# Substitutions in a minibinder against a Cytophagales dioxygenase-domain protein

The starting design was a three-helix minibinder of 70 residues, modelled against the helical region near the N terminus of an intradiol ring-cleavage dioxygenase domain-containing protein from Cytophagales. All structures and binding effects described here were computed, and none was measured.

Target sequence: MMKPTIYLFVWAICLPLVCQAQKWGEKINTLRAQLTPHVTHAVYDSLHFIITEHYLQVTAEERSKIRDSLKKHAHWSTEKLCTDTEKGEKIIISGRVVDEQNKPIPTVQLAIFQADNNGYYAPSDSVSKKMSENDPRLFGFITTDKSGNYLFQTIRPASYPIQYNGRTIPQHIHINTNAVGYNARAIQMVFERDPAMNESYWQDWARKQNYPVVRLTIGKDKRLFGAYDLVLTRVGQGK

Starting design: SREEEKRKRFKKFFKKLVKFIEAKSSSDDDASEEEVEEALEEALEALDEWAEVTTPESVEAALIVIAALA

Computed backbone of the complex, before any changes:
Amino acid sequence: MMKPTIYLFVWAICLPLVCQAQKWGEKINTLRAQLTPHVTHAVYDSLHFIITEHYLQVTAEERSKIRDSLKKHAHWSTEKLCTDTEKGEKIIISGRVVDEQNKPIPTVQLAIFQADNNGYYAPSDSVSKKMSENDPRLFGFITTDKSGNYLFQTIRPASYPIQYNGRTIPQHIHINTNAVGYNARAIQMVFERDPAMNESYWQDWARKQNYPVVRLTIGKDKRLFGAYDLVLTRVGQGK
Amino acid sequence: SREEEKRKRFKKFFKKLVKFIEAKSSSDDDASEEEVEEALEEALEALDEWAEVTTPESVEAALIVIAALA
């Protein structure tokens, strides 16, 4: 029989490690049982949360690697670019991706990113005075469903705090498309009631690029809704 | 400082988490399975240290990622 002192010593030394390892092991097994039907979606949501919540504590290279991983997991047609605590006017954007004959295009990957309510992509932009479009804090990835549907929730981005030739730059959301057999687009979605969009310069710019000009209307919970169908062209058919 | 220690522990954990994710995405052979197991253990060790200084919500998100891929 082991003496009481030996048992207590082993118990005291091992208990913290065993409890920590036991706690993580039990929690992990419980989560695996709960997450089985949603494993890929749960990974996406949790990685997205970690990288956005702790943005300043990771390198831009590490953030880029995680965004690449999130892109691989993005097979849902809906996404949130930020939590509900994000400062700004809450919006929902939906629509279809269609061809030039208005036929829906399934399995179009959308890479979506935008500035925040202060007009910055990265927290460091306010200091550096650079717009870090390649390292956005507010981003997401989705893939259109069988009917070509997409939907994302976010805030209405602010205009950049810099001007272009004395003009306020329109509030906009970037949407980059990737679809087998279709020409990629780098779309900038702008808003009909943005004062900057009253200028003919920006109206002409959006028209020439066939950029969506979205009307936002009030829905439930004071969240604004906009709908707009995006058009893609097939590779080798006139573009 | 406390803030510097929080950042240090998160950076260590996050580096291990990325390594685990990368190992899991390439696990189609025996060597990859051993690499995944080693990366998992390292991530859990770093999580133990980070968990002492971060929020329960962050720990839960980290556990979800690990659980879904383990």

The binder's first helix set Phe10 and Phe14 against a target patch around Ile50 and Val58. On its second helix, Leu47 and Ala51 met target Trp24, while Trp50 met target His54. Its third helix ran across the site, with Val59 and Leu63 on target Trp24 and Ala61, Ile64 and Val65 around target Ser46.

Each trial was made from, and compared with, the best design up to that point, called the reference.

## Trial 1: E22R + V65K

E22R + V65K was predicted to be very harmful. Binder Val65 had packed against target Ser46 and Leu47, while binder Glu22 had only grazed target Lys65. The variant had no reliable pose, so its contacts could not be read. A charged lysine probably suited the valine's greasy site poorly, and arginine may have repelled target Lys65, but the two effects could not be separated.

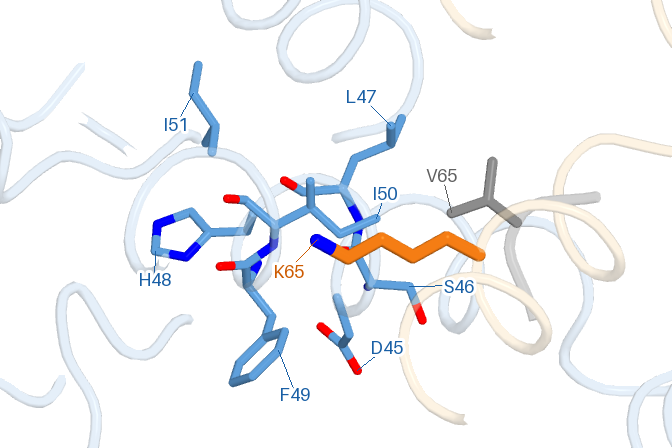
V65K overlaid on the earlier pose near target Ser46 and Leu47, with the old side chain gray, the new one orange and target residues blue. Here and below, any dashes link polar atoms that lie close in one sampled model; only those that persist from model to model count as bonds in the text.

## Trial 2: E57Y + V65K

With E57Y + V65K, the modelled interaction became much weaker. Binder Glu57 had rested on target Phe49, a plausible partner for tyrosine, yet no dependable placement emerged. The substitution shared with the previous trial made lysine at binder position 65 the likelier cause, although it was never tested alone.

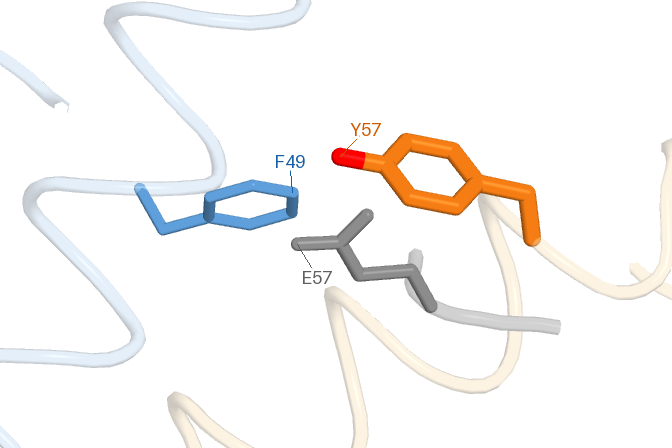
E57Y beside target Phe49, superimposed on the earlier pose.

## Trial 3: L47D

L47D made a far poorer predicted binder. Leu47, on the binder's second helix, had packed against target Trp24, and with aspartate the complex had no convincing arrangement. A short, charged side chain would cover little of the indole ring and be costly to shield from water, which may explain the loss.

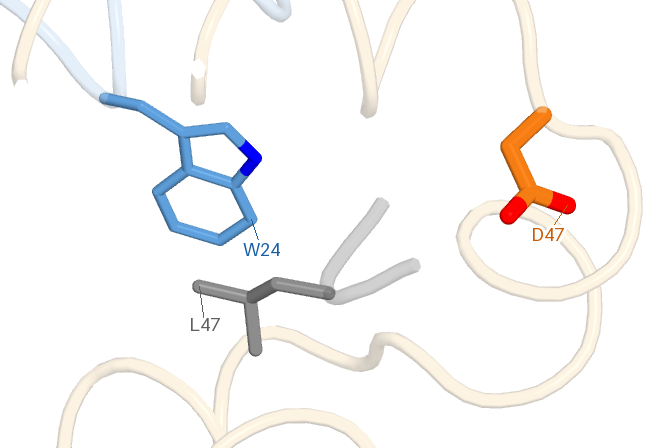
L47D and target Trp24, shown in the earlier design's pose.

## Trial 4: L47Y

L47Y also came out far behind in the prediction. Tyrosine could in principle have stacked on target Trp24, but the binder's position became uncertain. Together with the aspartate result, this suggested that binder position 47 needed leucine's size and shape as well as its nonpolar character, perhaps also to support the binder's own fold.

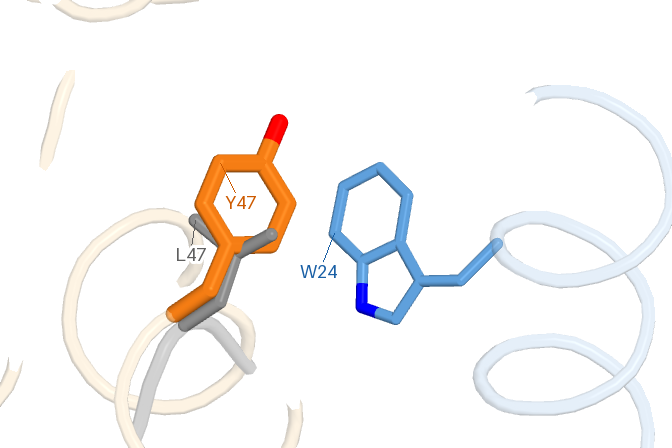
L47Y mapped onto the earlier pose next to target Trp24.

## Trial 5: A51S

A51S was predicted to boost binding and became the reference. Serine on the binder's second helix packed against target Trp24 just as alanine had, while binder Leu63 lost its contact with target Ile28. Serine kept the side chain small and added a hydroxyl, but no new hydrogen bond to the target appeared. The contacts did not explain the gain.

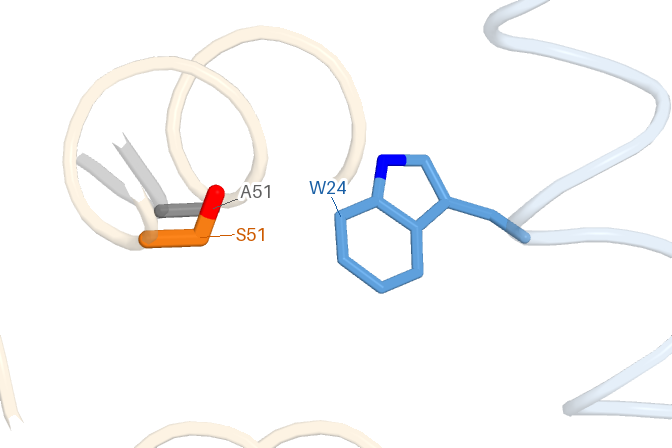
A51S next to target Trp24.

## Trial 6: K11R + A61P

The modelled interaction grew stronger with K11R + A61P, and both substitutions were carried forward. In the reference, Lys11 on the binder's first helix had only brushed target Gln57. Arginine formed a hydrogen bond to that residue's backbone and a salt bridge with target Glu62, as its broad guanidinium group is well suited to do.

Binder Pro61 kept alanine's packing against target Ser46, Phe49 and Ile50, and probably lay early enough in the third helix for its ring to be accommodated. Binder Ile66 gained contact with target Ile28, while binder Glu57 left target Phe49 and binder Ser58 lost a hydrogen bond to target His54. Arginine offered the more visible explanation, but neither substitution was isolated.

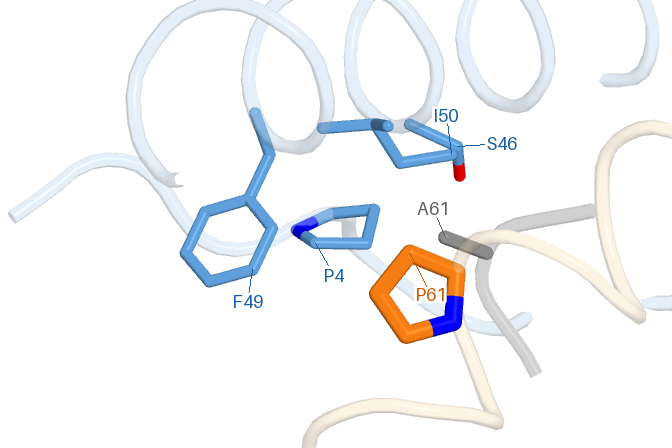
A61P among target Ser46, Phe49 and Ile50.

## Trial 7: L63F

L63F was predicted to be harmless but no real help, so the reference stayed. Leu63 on the binder's third helix had by then packed only against target Trp24, whereas phenylalanine also reached target Lys27, Ile28 and Leu31. Binder Ala67 and Leu69 gained contacts, but binder Arg7, Phe14 and Ser51 each lost some packing. The larger ring apparently fitted at the price of a small shift elsewhere.

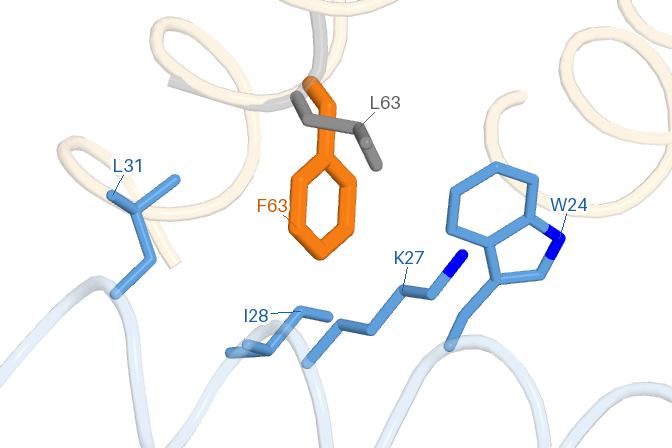
L63F against target Trp24, Lys27, Ile28 and Leu31.

## Trial 8: R11L + P61Q

R11L + P61Q was predicted to diminish binding sharply. Leucine at binder position 11 could make neither the hydrogen bond to the backbone of target Gln57 nor the salt bridge with target Glu62, which it merely skimmed. Binder Gln61 retained proline's packing partners and added a hydrogen bond to target Ser46. Binder Ser58 and Leu63 also regained their contacts with target His54 and Ile28, respectively.

These additions did not compensate. Losing arginine's polar interactions was a plausible cause, although glutamine may also have been awkward in a site previously filled by compact residues.

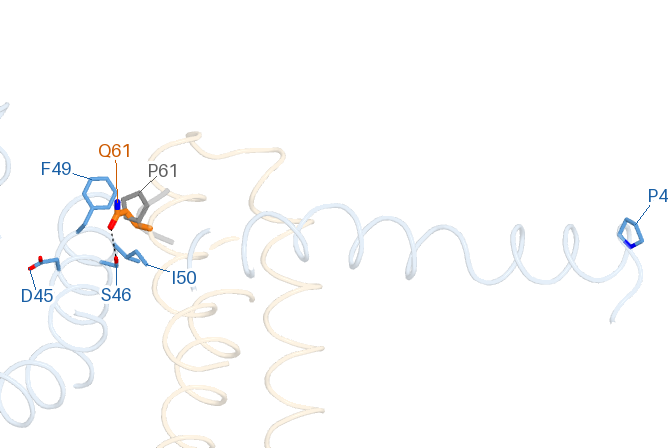
P61Q with target Ser46, Phe49 and Ile50 around it.

## Trial 9: I21L + W50Q

I21L + W50Q fell well behind the reference in the prediction. Binder Ile21 had lightly touched target Leu47, Ile66 and Ser69, and binder Trp50 had packed against target His54. No trustworthy pose remained. Exchanging a broad aromatic ring for a flexible amide was the more drastic change, but a contribution from the leucine could not be excluded.

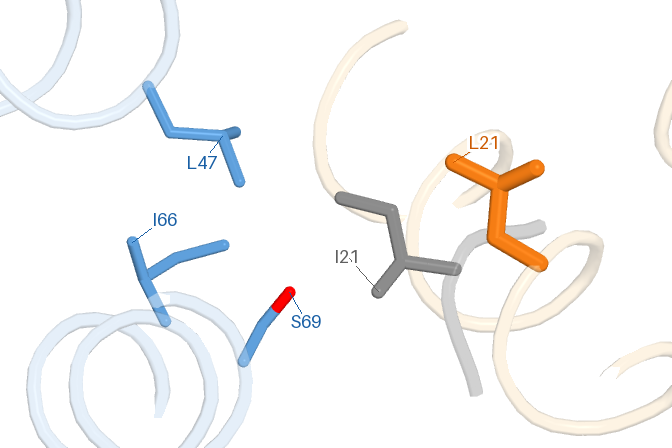
I21L placed on the earlier pose near target Leu47, Ile66 and Ser69.

## Trial 10: W50N + S51F

Predicted binding dropped steeply with W50N + S51F. These neighbours on the binder's second helix had packed against target His54 and Trp24, respectively, and the variant could not be placed reliably. Asparagine again removed the large ring at position 50, while phenylalanine may have crowded a spot where alanine and serine had fitted. Either change could have been enough.

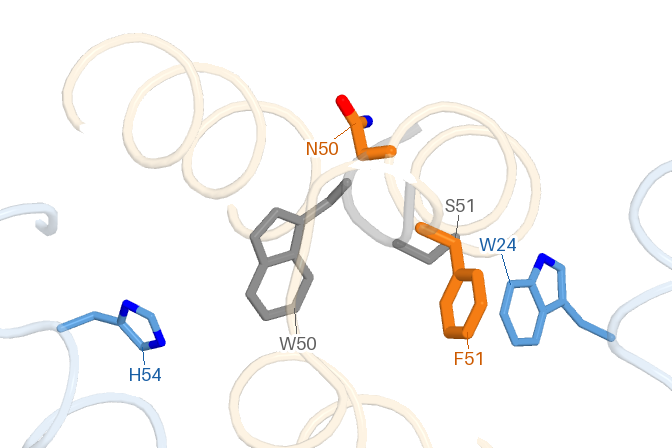
W50N + S51F overlaid on the earlier pose with target Trp24 and His54.

## Trial 11: F10Y + R11K

F10Y + R11K gave a much poorer predicted binder. Binder Phe10 had nestled among target Ile50, His54, Gln57 and Val58, beside Arg11's links to target Gln57 and Glu62. The variant's pose was too uncertain to interpret. Earlier designs had docked with Lys11, so giving up arginine seemed an incomplete explanation. Tyrosine's hydroxyl may have lacked room or a partner, though it was not tested separately.

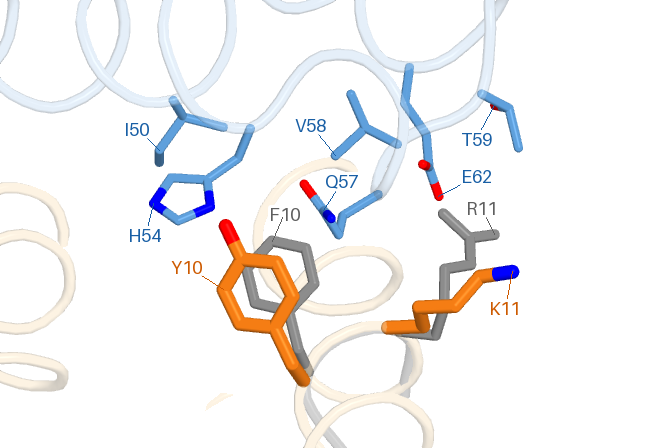
F10Y + R11K near target Ile50, His54, Gln57, Val58 and Glu62.

## Trial 12: E22K + I66W

The prediction for E22K + I66W was strongly unfavorable. In this reference, binder Glu22 formed a salt bridge with target Lys65, and binder Ile66 packed against target Ile28. The variant settled into no credible pose. Lysine would have brought like charges together, as arginine would have in the first trial, and tryptophan may have been too bulky. Their shares of the loss remained unknown.

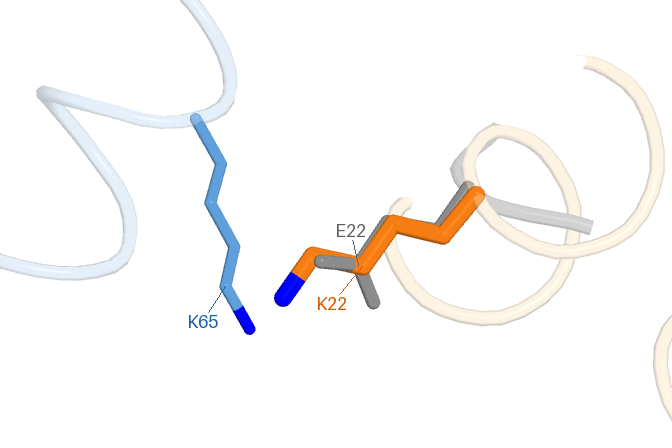
E22K beside target Lys65, drawn on the earlier pose.

## Trial 13: A67I

A67I left predicted binding about the same and was not kept. Ala67, near the binder's C terminus, had packed against target Ile28 and made a backbone hydrogen bond to target Arg32. Isoleucine packed against target Ile28, Leu31 and Arg32, without that bond. Binder Leu44 and Leu47 lost contact with target Trp24, and binder Asp48 with target Gln20. As with L63F, local gains seemed to be offset elsewhere.

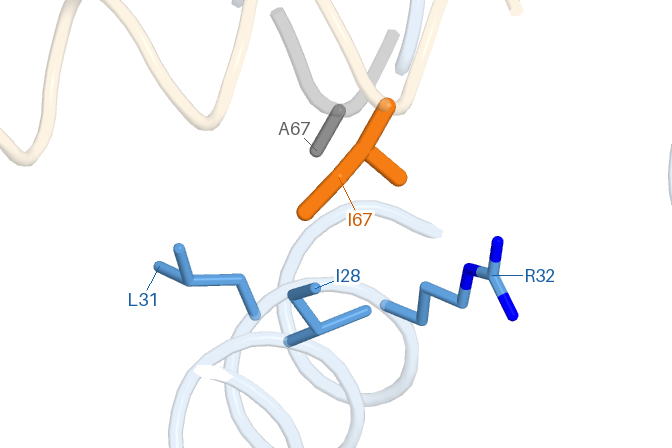
A67I facing target Ile28, Leu31 and Arg32.

## Trial 14: L44E + E45D

L44E + E45D came out level in the prediction, leaving the reference unchanged. Binder Leu44 had packed against target Trp24 and Ile28, whereas glutamate only grazed Ile28. Binder Asp45 lacked even the glancing contact Glu45 had made with target Gln20, and binder Asp48 lost its salt bridge with target Lys23. The contacts did not explain this tolerance, though position 44 may have been exposed enough to keep a charge in water.

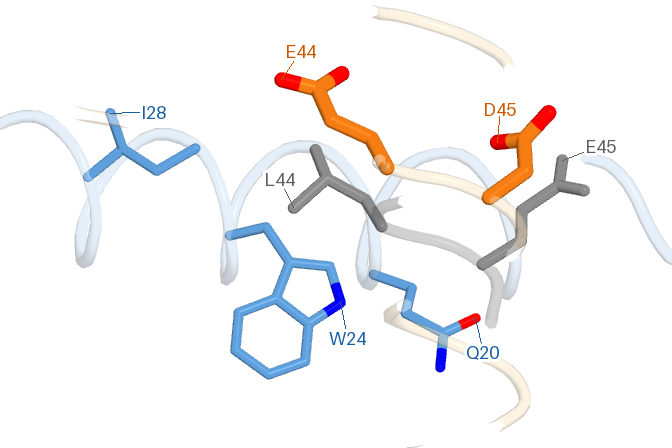
L44E + E45D with target Gln20, Trp24 and Ile28.

## Trial 15: E60L + V65Q

E60L + V65Q was predicted to weaken binding greatly. Binder Glu60 had no persistent target contact in the reference, while binder Val65 still packed against target Ser46 and Leu47. The variant yielded no reliable complex. Although always accompanied by another change, both lysine and neutral glutamine at position 65 had now fared badly, suggesting a preference for a compact, nonpolar side chain.

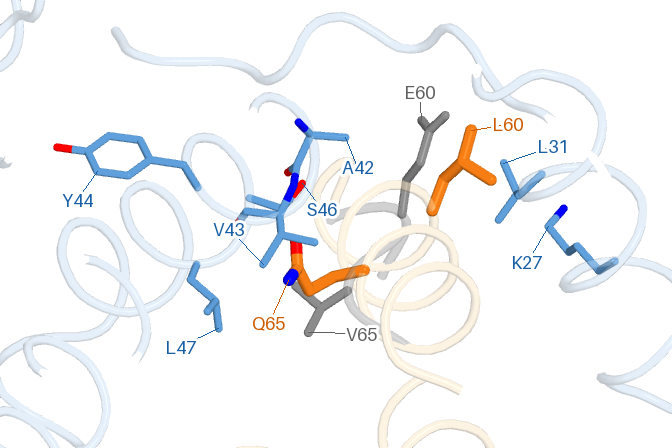
E60L + V65Q superimposed on the earlier pose near target Lys27, Ser46 and Leu47.

## Trial 16: E41D + S58N

E41D + S58N was predicted to be helpful and became the reference. Neither original residue had a steady target contact. Asp41 on the binder's second helix now packed against target Leu17, and Asn58 on the third lightly touched target Phe49 and His54. Binder Asp48 lost contact with target Gln20, and binder Ile66 with target Ile28. These modest shifts did not clearly explain the gain or show which substitution supplied it.

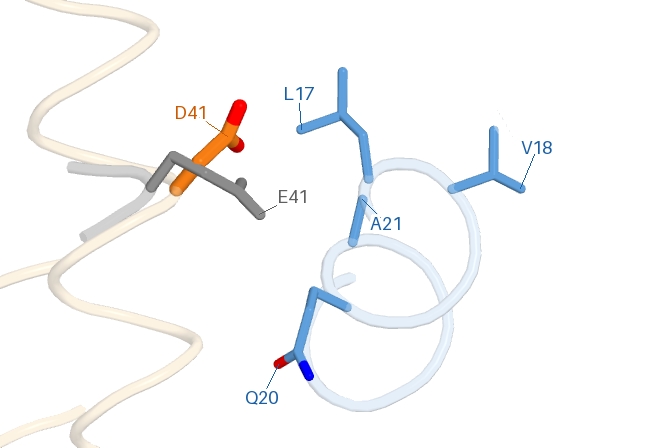
E41D near target Leu17, Val18, Gln20 and Ala21.

## The final design

The best design overall combined K11R + E41D + A51S + S58N + A61P. It was a far better predicted binder than the start, with a confidently modelled interface.

Final design: SREEEKRKRFRKFFKKLVKFIEAKSSSDDDASEEEVEEALDEALEALDEWSEVTTPENVEPALIVIAALA

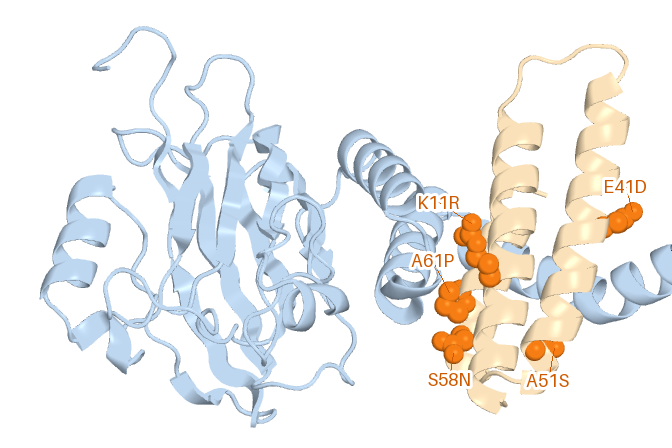
The final complex, with the target pale blue, the binder pale orange and side chains that differ from the start as orange spheres.

## What this target wants from a binder

The predictions favor closely fitted nonpolar packing with charged partners at its edges. Target Trp24 was best served by leucine at binder position 47 and a small serine at 51, alongside binder Val59 and Leu63. Binder Phe10 and Phe14 covered the patch around target Ile50 and Val58, binder Trp50 met target His54, and binder Pro61, Ile64 and Val65 surrounded target Ser46. At the edges, the predictions favor binder Arg11 facing target Gln57 and Glu62, and an acidic residue at binder position 22 facing target Lys65. Binder Asp41 and Asn58 were favored as a pair.

The clearest changes to avoid were aspartate and tyrosine at binder position 47. Paired substitutions also argued, less directly, against long polar side chains at binder position 65, polar replacements for Trp50, tyrosine at 10, leucine at 11, positive charge at 22, and large aromatics at 51 or 66. Binder positions 44 and 45 tolerated the acidic residues tried, while extra bulk at 63 or 67 widened local contact without improving predicted binding.